Side chains at the interface of a minibinder and a SecC motif protein

The surface this binder covers, on a SecC motif protein from Schaalia, centers on a short helix carrying acidic residues, a phenylalanine and an arginine. A proline-rich loop lies on one side, and strands bearing more arginines lie on the other.

Target sequence: MAIFSSSNARSSATAPCPCLSGHTLAQCCLPYLEGAPAPTPEVLMRSRYTAFVFGDEDHLFRTWHPRTRPRPPLYDPSIRWRGLEVVRAGVAEDGARDNKEVHGEGGAATSTGAAAPIGVVEFRAHWSDASGRSGVMHEVSRFEKRGGRWVYVDGNVK

Starting binder, 66 residues: MFKEFLKMSDEEKREVYKEYLKYIIEKNGYSGGLEKGWKKYTVDEQKDLFDEDDFLEFLKEYMKKQ

Co-folded model of the target and the binder:
Amino acid sequence: MAIFSSSNARSSATAPCPCLSGHTLAQCCLPYLEGAPAPTPEVLMRSRYTAFVFGDEDHLFRTWHPRTRPRPPLYDPSIRWRGLEVVRAGVAEDGARDNKEVHGEGGAATSTGAAAPIGVVEFRAHWSDASGRSGVMHEVSRFEKRGGRWVYVDGNVK
Amino acid sequence: MFKEFLKMSDEEKREVYKEYLKYIIEKNGYSGGLEKGWKKYTVDEQKDLFDEDDFLEFLKEYMKKQ
């Protein structure tokens, strides 16, 4: 009789999502890996983390701003991602940071022209490799909307 | 050449974008398989995936063959 070969490297859709949201993969990242637009920067970032876990280059390509997208490979297959902690996440209008209080007096409050919203997610992602090294990637990531979809721009690794 | 592209139907534009995707996979060395989530994207969203200048250079050569 034919010999079985195992090919199930991915978690099942009912398993806990790798991003550690507490939801199943199907209820959390899977729809976005399949192309649904993420409703928030945090949701996008969680789906990108899960894409790194699975080596899903399609998702990473589609969700990276083309201006900042690196040359391939978009992920390092020698890295095993072991967990995610989201520290903070939010959205700000770019011009809102420029409207600081005017000391003294004489300044009218100003609204700047509409800037594209900027998403920010701060996270820690734990990793290990085959040589026994381990570490934490701690990043503050920026996101923008392009055509109604959140995309990753770049990050400041701490 | 760009004006001719703009007059194309959405389905014709999707075919051009699909050929451009094949082109950049080969040119830049992606592992392939960049089409999985593609079906959920509108034509305008597909346009937003690409560097505009690189696409226009590709389009120039593509339209010569049409």

Every structure and outcome here is a computer prediction, and none is a lab measurement.

At the start, the binder's long loop after helix 2 lies along the target's helix, with Y30 and L34 against target E57 and F61. Binder Y41 and helix 3 face target R62, R69, R146 and R149. Each round changes the running best, which is initially the starting design.

1. With Y41F+F50R+D51Y, predicted binding deteriorates sharply relative to the running best. Binder Y41 normally hydrogen-bonds to target R62 and R149, F50 rests on target F61, and D51 only grazes target P66. The variant has no reliable placement on the target. Losing the tyrosine hydroxyl or putting a charge beside F61 could each be costly, but the three substitutions cannot be judged separately.

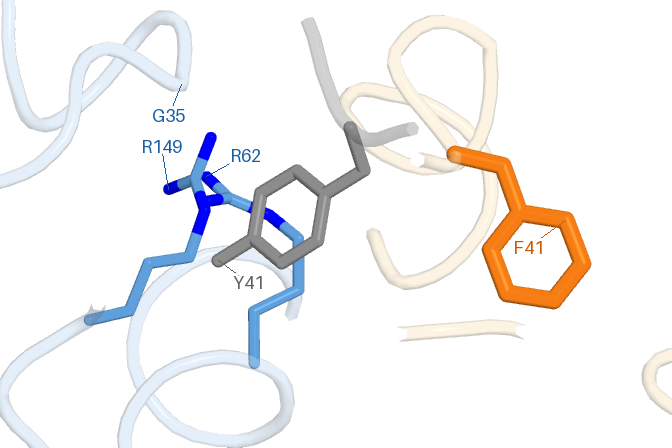
Y41F overlaid on the earlier pose near target G35, R62 and R149, with the old side chain gray, the new one orange and target residues blue. Here and below, any dashes link polar atoms that lie close in one sampled model; the text follows the consensus of the predictions, so the two can differ.

2. E45L probably impairs binding, and the predicted loss is large. Binder E45, on helix 3, lies against target R149 and forms a salt bridge with it. Leucine offers a hydrocarbon surface but no negative charge, and the model no longer settles on a binding position. The likely lesson is that this arginine needs an acidic partner.

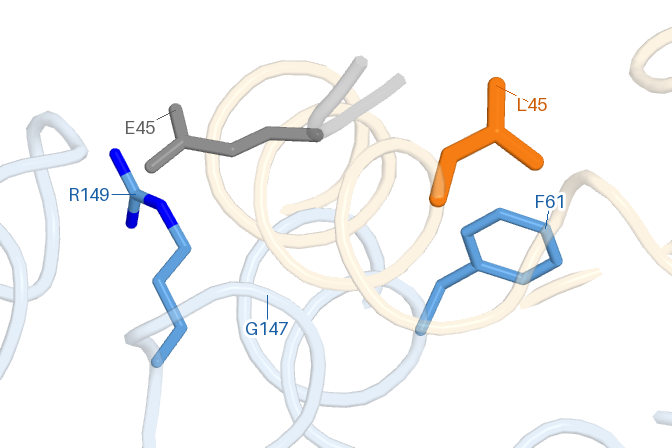
E45L overlaid on the earlier pose, with target F61, G147 and R149.

3. The predicted affinity conferred by Y41W trails that of the running best by a wide margin. Tryptophan still lies against target R62 and R149, but the tyrosine's hydrogen bonds to them disappear, as does the bond from the binder's G37 backbone to target D58. An aromatic ring alone seems insufficient. Tyrosine has a hydroxyl that can accept hydrogen bonds from arginine, and the bulkier indole may also disturb the loop.

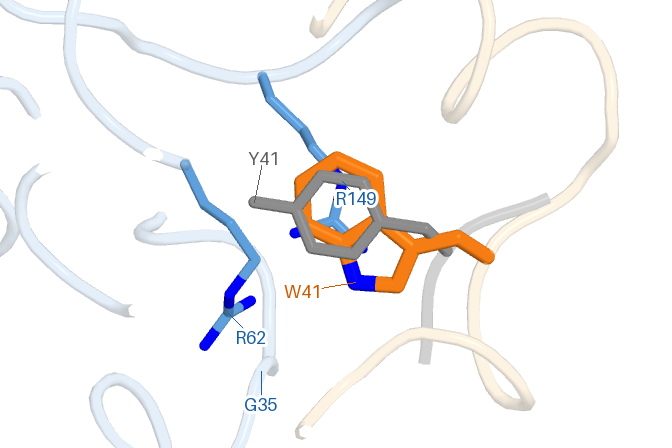
Y41W beside target G35, R62 and R149.

4. For Y30K, modelled binding deteriorates severely. Binder Y30 spreads across target E57, F61, P72 and L74, a mostly nonpolar patch that suits a flat ring. Lysine could in principle pair with E57, yet no convincing complex emerges. A thin, charged chain is presumably a poor cover for this patch.

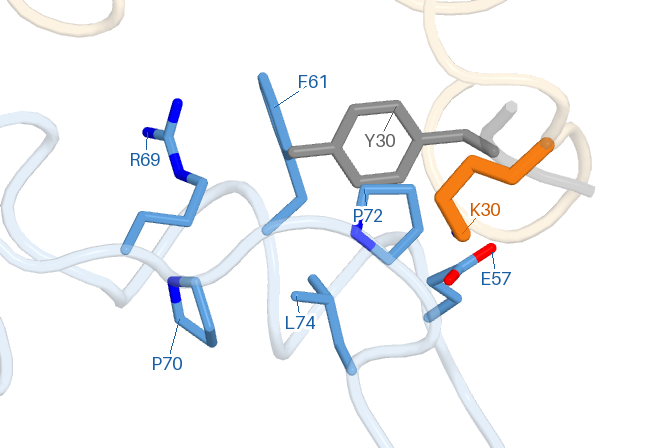
Y30K overlaid on the earlier pose, with target E57, F61, P72 and L74 among the residues drawn.

5. D44Q is predicted to improve binding. Neither the old aspartate nor the new glutamine on binder helix 3 makes a persistent contact with the target, although binder L34 now also packs against target D58. The contacts do little to explain the gain. Glutamine suits helices better than aspartate does, so an indirect effect on the binder's shape is possible. D44Q is carried forward in the new running best.

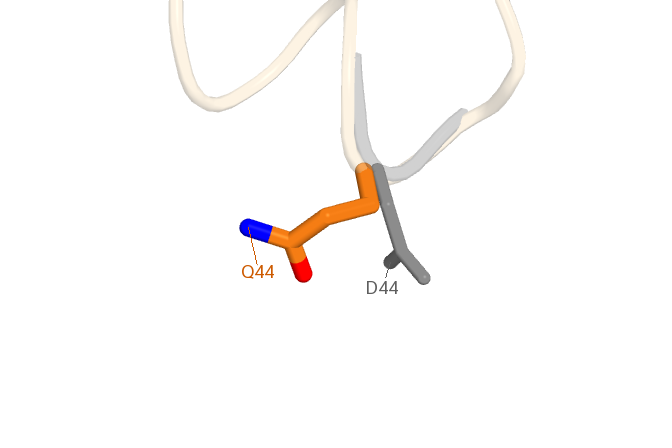
D44Q, with no target residue near enough to be drawn.

6. The computed affinity conferred by D48Y roughly equals that of the running best. Binder D48 lies against target R146 and hydrogen-bonds to it through the backbone. Tyrosine keeps both contacts and also reaches target G147, with no clear benefit. A main-chain bond can survive a change of side chain, which may explain the tolerance. D48 stays.

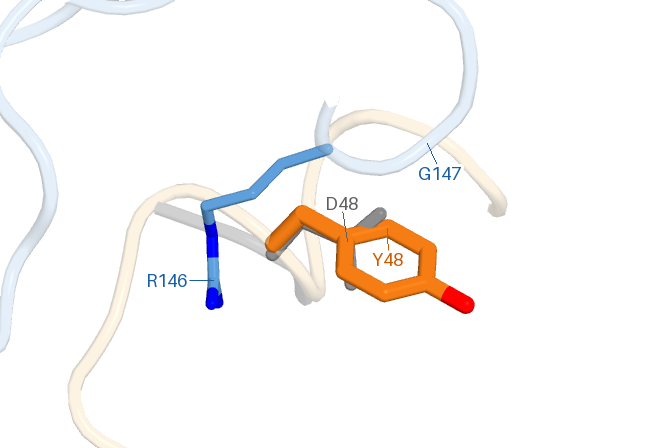
D48Y beside target R146 and G147.

7. With Y30W+L34F+E45K, predicted binding deteriorates drastically. Binder Y30 and L34 both cover target E57 and F61, and both become bulkier, while the salt bridge partner of target R149 turns positive. The resulting pose is too uncertain to read contacts from. Round 2 makes the loss of E45 a sufficient suspect, so this says little about either larger ring.

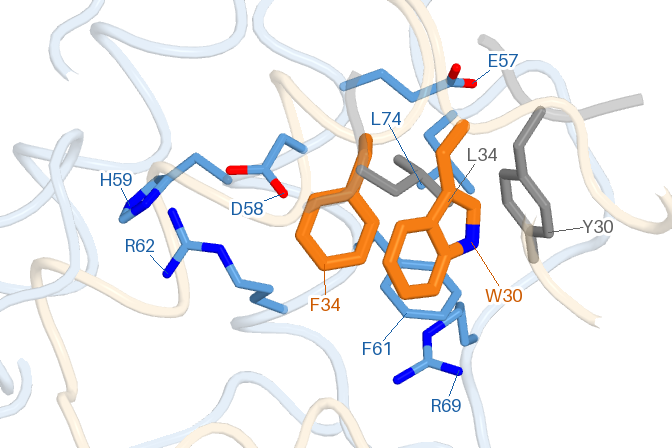
Y30W and L34F overlaid on the earlier pose, with target residues including E57, D58, F61 and L74.

8. Y30D+G37D+Y41L probably impairs binding, by a large margin in the prediction. It removes the binder's ring over target F61 and its hydrogen bonds from Y41 to target R62 and R149. It also puts acids near target E57 and, where G37 lightly brushes the surface, near target E34 and D58. No dependable pose remains, and lost packing, lost bonds and charge repulsion could all contribute.

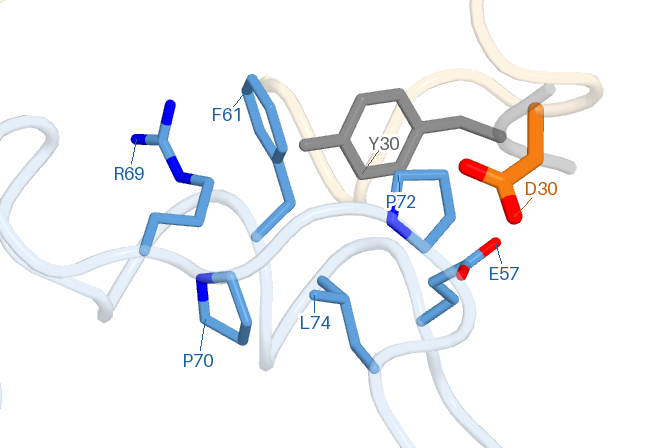
Y30D overlaid on the earlier pose, with target residues including E57, F61, P72 and L74.

9. The expected affinity conferred by D48Q is about equal to that of the running best. Glutamine preserves the binder's backbone bond and packing with target R146 and adds a side-chain hydrogen bond to it. That bond brings no evident gain, perhaps because water competes for the same groups. As in round 6, the negative charge looks dispensable, and the running best is unchanged.

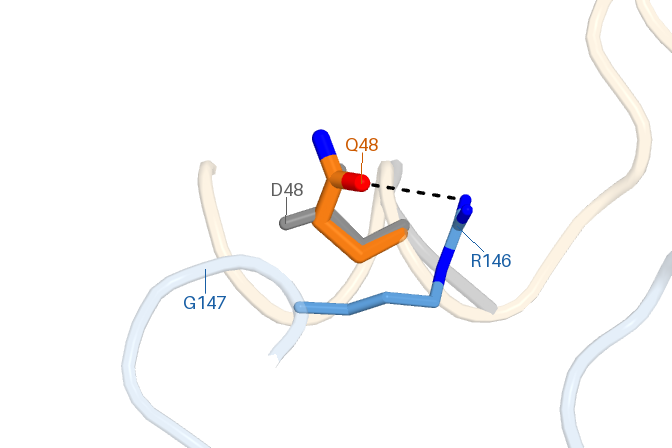
D48Q beside target R146 and G147.

10. For I24A, computed binding deteriorates steeply. Binder I24 extends from helix 2 onto target F61, and with only a methyl group there the model cannot place the binder with confidence. A contact that looks modest may therefore be an essential part of the nonpolar enclosure around F61, or may help support the binder's own fold.

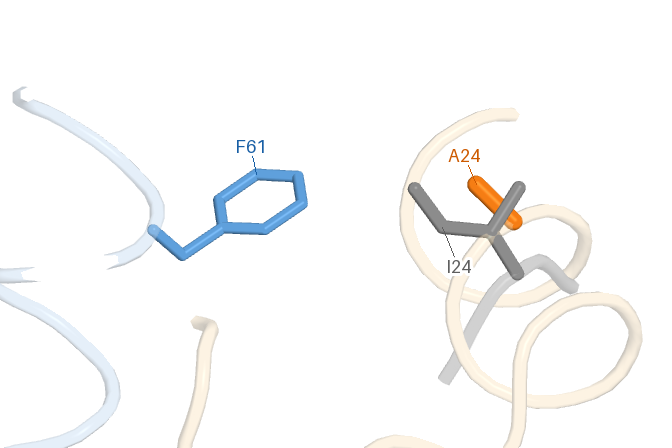
I24A next to target F61.

11. F50Y is expected to impair binding, though less drastically. Both rings at binder position 50 pack against target F61, so the contacts do not reveal the cause. One possibility is that the added hydroxyl enters a nonpolar setting without finding a hydrogen-bond partner. F50 is retained.

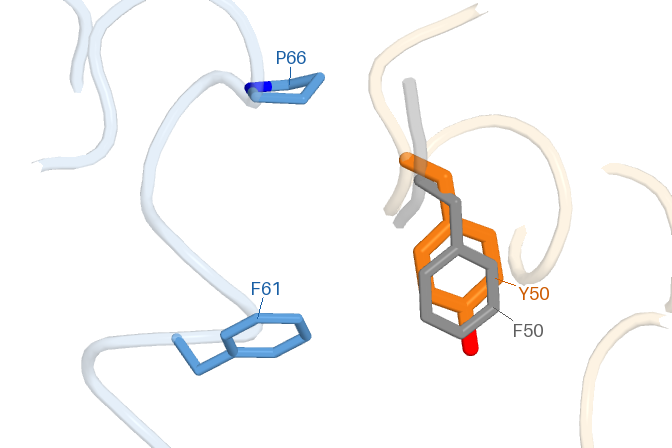
F50Y with target F61 and P66.

12. The predicted affinity conferred by G37K falls far behind that of the running best. Where binder G37 hardly meets the target, lysine forms a salt bridge with target D58, lies against target E34 and hydrogen-bonds to the backbone of target L33. Binder Y30 also gains a bond to the backbone of target P70. However, the new positive charge sits close to target R62, binder L34 leaves target E57, and binder K36 loses its salt bridge with target D56 and its packing on D58. Fitting a side chain here appears to cost the loop more than the new contacts repay.

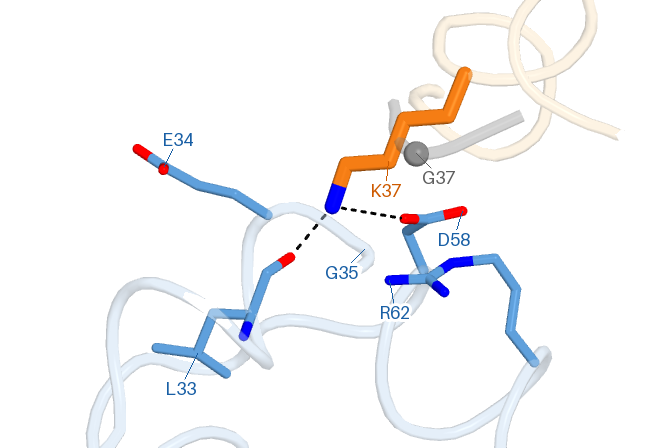
G37K among target L33, E34, G35, D58 and R62.

13. With L34E, modelled binding deteriorates heavily. Binder L34 sits against target E57, D58 and F61, and the glutamate variant has no trustworthy pose. Acid beside two acids should be repulsive, and the phenylalanine loses a greasy neighbor. Either effect could account for the result.

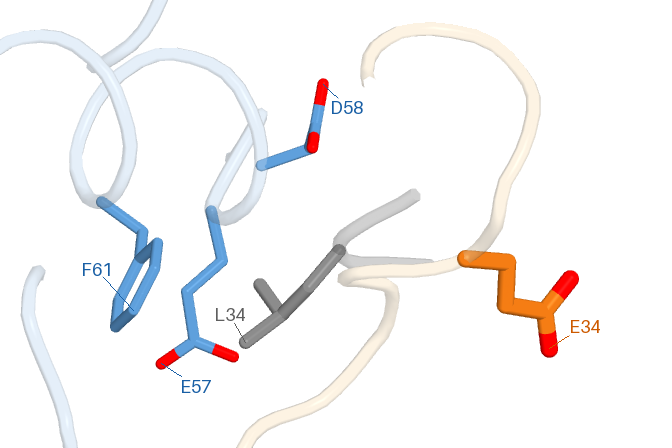
L34E overlaid on the earlier pose, with target E57, D58 and F61.

14. E35D probably makes little difference to predicted binding. Binder E35 has only marginal contact with target D58, whereas the aspartate variant hydrogen-bonds to it through the backbone. The charge is conserved and the shorter side chain seems tolerated, but the extra bond yields no clear advantage. E35 stays.

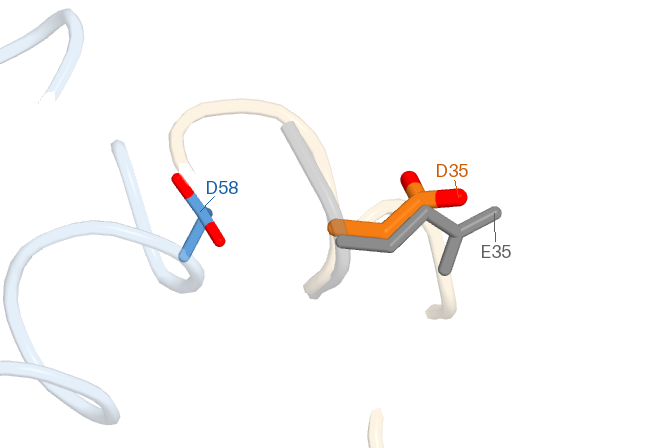
E35D near target D58.

15. The modelled affinity conferred by L34H+E35H+K40N trails that of the running best. Binder H34 gives up leucine's packing and, like H35, only skims target D58. Binder N40 keeps lysine's contact with target G35 and its backbone bond to target R149, and adds a bond to the backbone of target E34. Elsewhere, binder Y30 bonds to the backbone of target P70, but binder N28 and K36 lose their packing on target P72 and D58, respectively. Losing the leucine is a plausible cause, in line with round 13, although it is not isolated here.

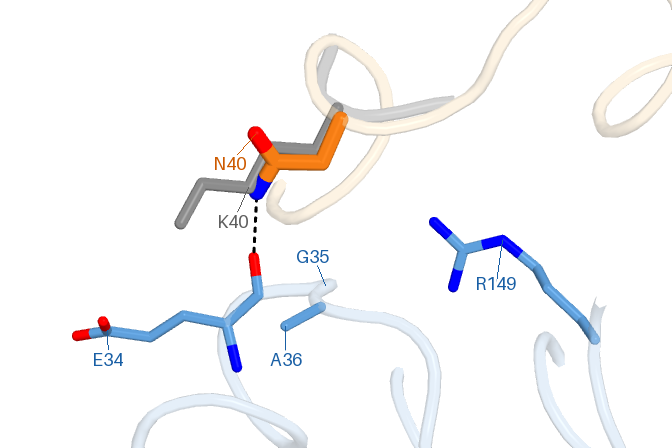
K40N with target E34, G35, A36 and R149.

16. For L49M, predicted binding deteriorates greatly. Methionine on binder helix 3 keeps leucine's packing against target R62 and its backbone bond to target R69. Binder D48 gains a bond to the backbone of target G147, while binder N28 loses contact with target P72. These small shifts hardly explain so large a loss. The branched shape of leucine may matter more than hydrophobicity alone.

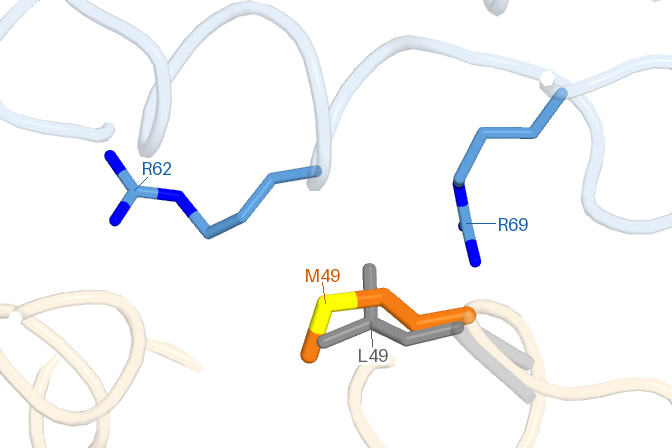
L49M beside target R62 and R69.

17. G33S probably improves binding, according to the model. Like the glycine it replaces, binder S33 scarcely reaches target D58. Its neighbors do change: the binder's backbone now hydrogen-bonds from G32 to target E57, and from L34 and E35 to target D58. Serine is less flexible than glycine and may hold the loop in a shape that presents main-chain NH groups to these acids. G33S joins D44Q in the running best.

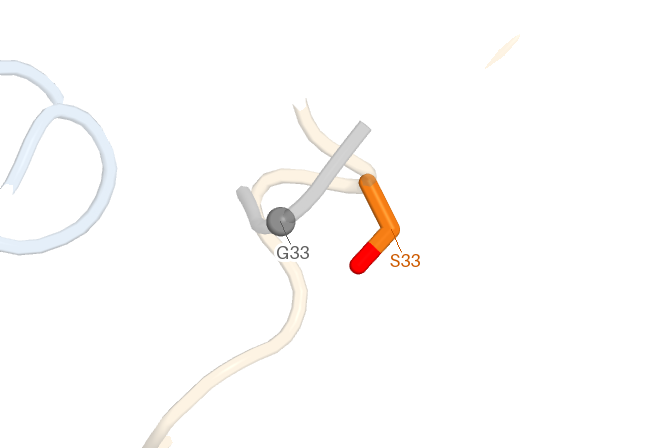
G33S, with no target residue close enough to be shown.

18. The predicted affinity conferred by E15K+I25V+D48I exceeds that of the running best. Binder positions 15 and 25, on helix 2, have no lasting target contact before or after. Binder I48 keeps the backbone bond to target R146 and packs against that residue. Binder W38 now rests on target F61 and R62, and binder K40 on target A36, while binder L21 leaves F61 and binder K36 loses its salt bridge with target D56. This suggests a favorable resettling of the interface, but no single substitution can take the credit. All three are carried forward.

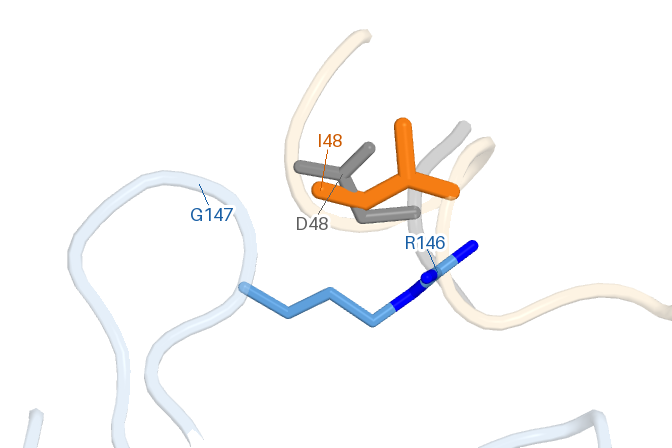
D48I beside target R146 and G147.

19. With S31H+E45W+L49A, expected binding deteriorates sharply. The substitutions remove the binder's serine hydroxyl that bonds to target E57, its salt bridge with target R149 and the leucine lying on target R62. The model finds no credible arrangement for the pair. Positions 45 and 49 are already sensitive in rounds 2 and 16, so the cost of changing S31 remains unknown.

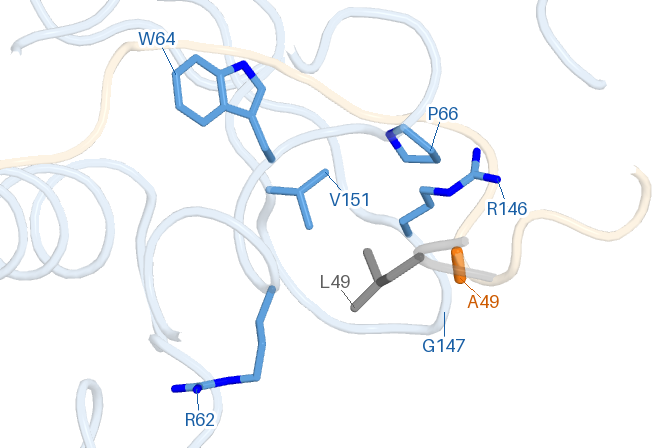
L49A overlaid on the earlier pose, with target residues including R62, W64, P66 and R146.

The best design overall is the one from round 18, carrying E15K+I25V+G33S+D44Q+D48I. It is predicted to bind far better than the starting design, and its interface is modelled with confidence.

Final binder sequence: MFKEFLKMSDEEKRKVYKEYLKYIVEKNGYSGSLEKGWKKYTVQEQKILFDEDDFLEFLKEYMKKQ

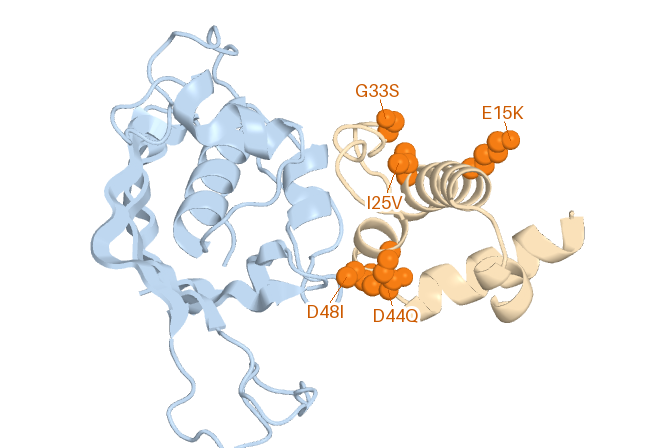
The whole final complex, with the target pale blue, the binder pale orange and the side chains that differ from the start as orange spheres.

For this target, the predictions favor a close nonpolar enclosure around F61. The binder supplies it with I24, Y30, L34, W38 and F50, and Y30 extends the cover to target P72 and L74. Shrinking position 24, charging 30 or 34, or adding a hydroxyl at 50 each lowers predicted affinity.

At target E57 and D58, the predictions favor hydrogen bonds from the binder's loop, mostly through its backbone, with serines at 31 and 33. Glycine is the best of the residues tried at binder position 37, where even a lysine that forms a salt bridge fares badly.

The target's arginines call for different partners. The models favor an acid at binder position 45 for R149, a tyrosine at 41 that lies against R62 and R149 and hydrogen-bonds to the latter, and leucine at 49 against R62. Replacing that tyrosine with tryptophan or that leucine with methionine is best avoided. Binder position 48 holds target R146 through its backbone and accepts varied side chains. The predicted gains come from keeping these anchors while changing residues around them, such as the contact-free position 44, and a new contact is not by itself a sign of a better design.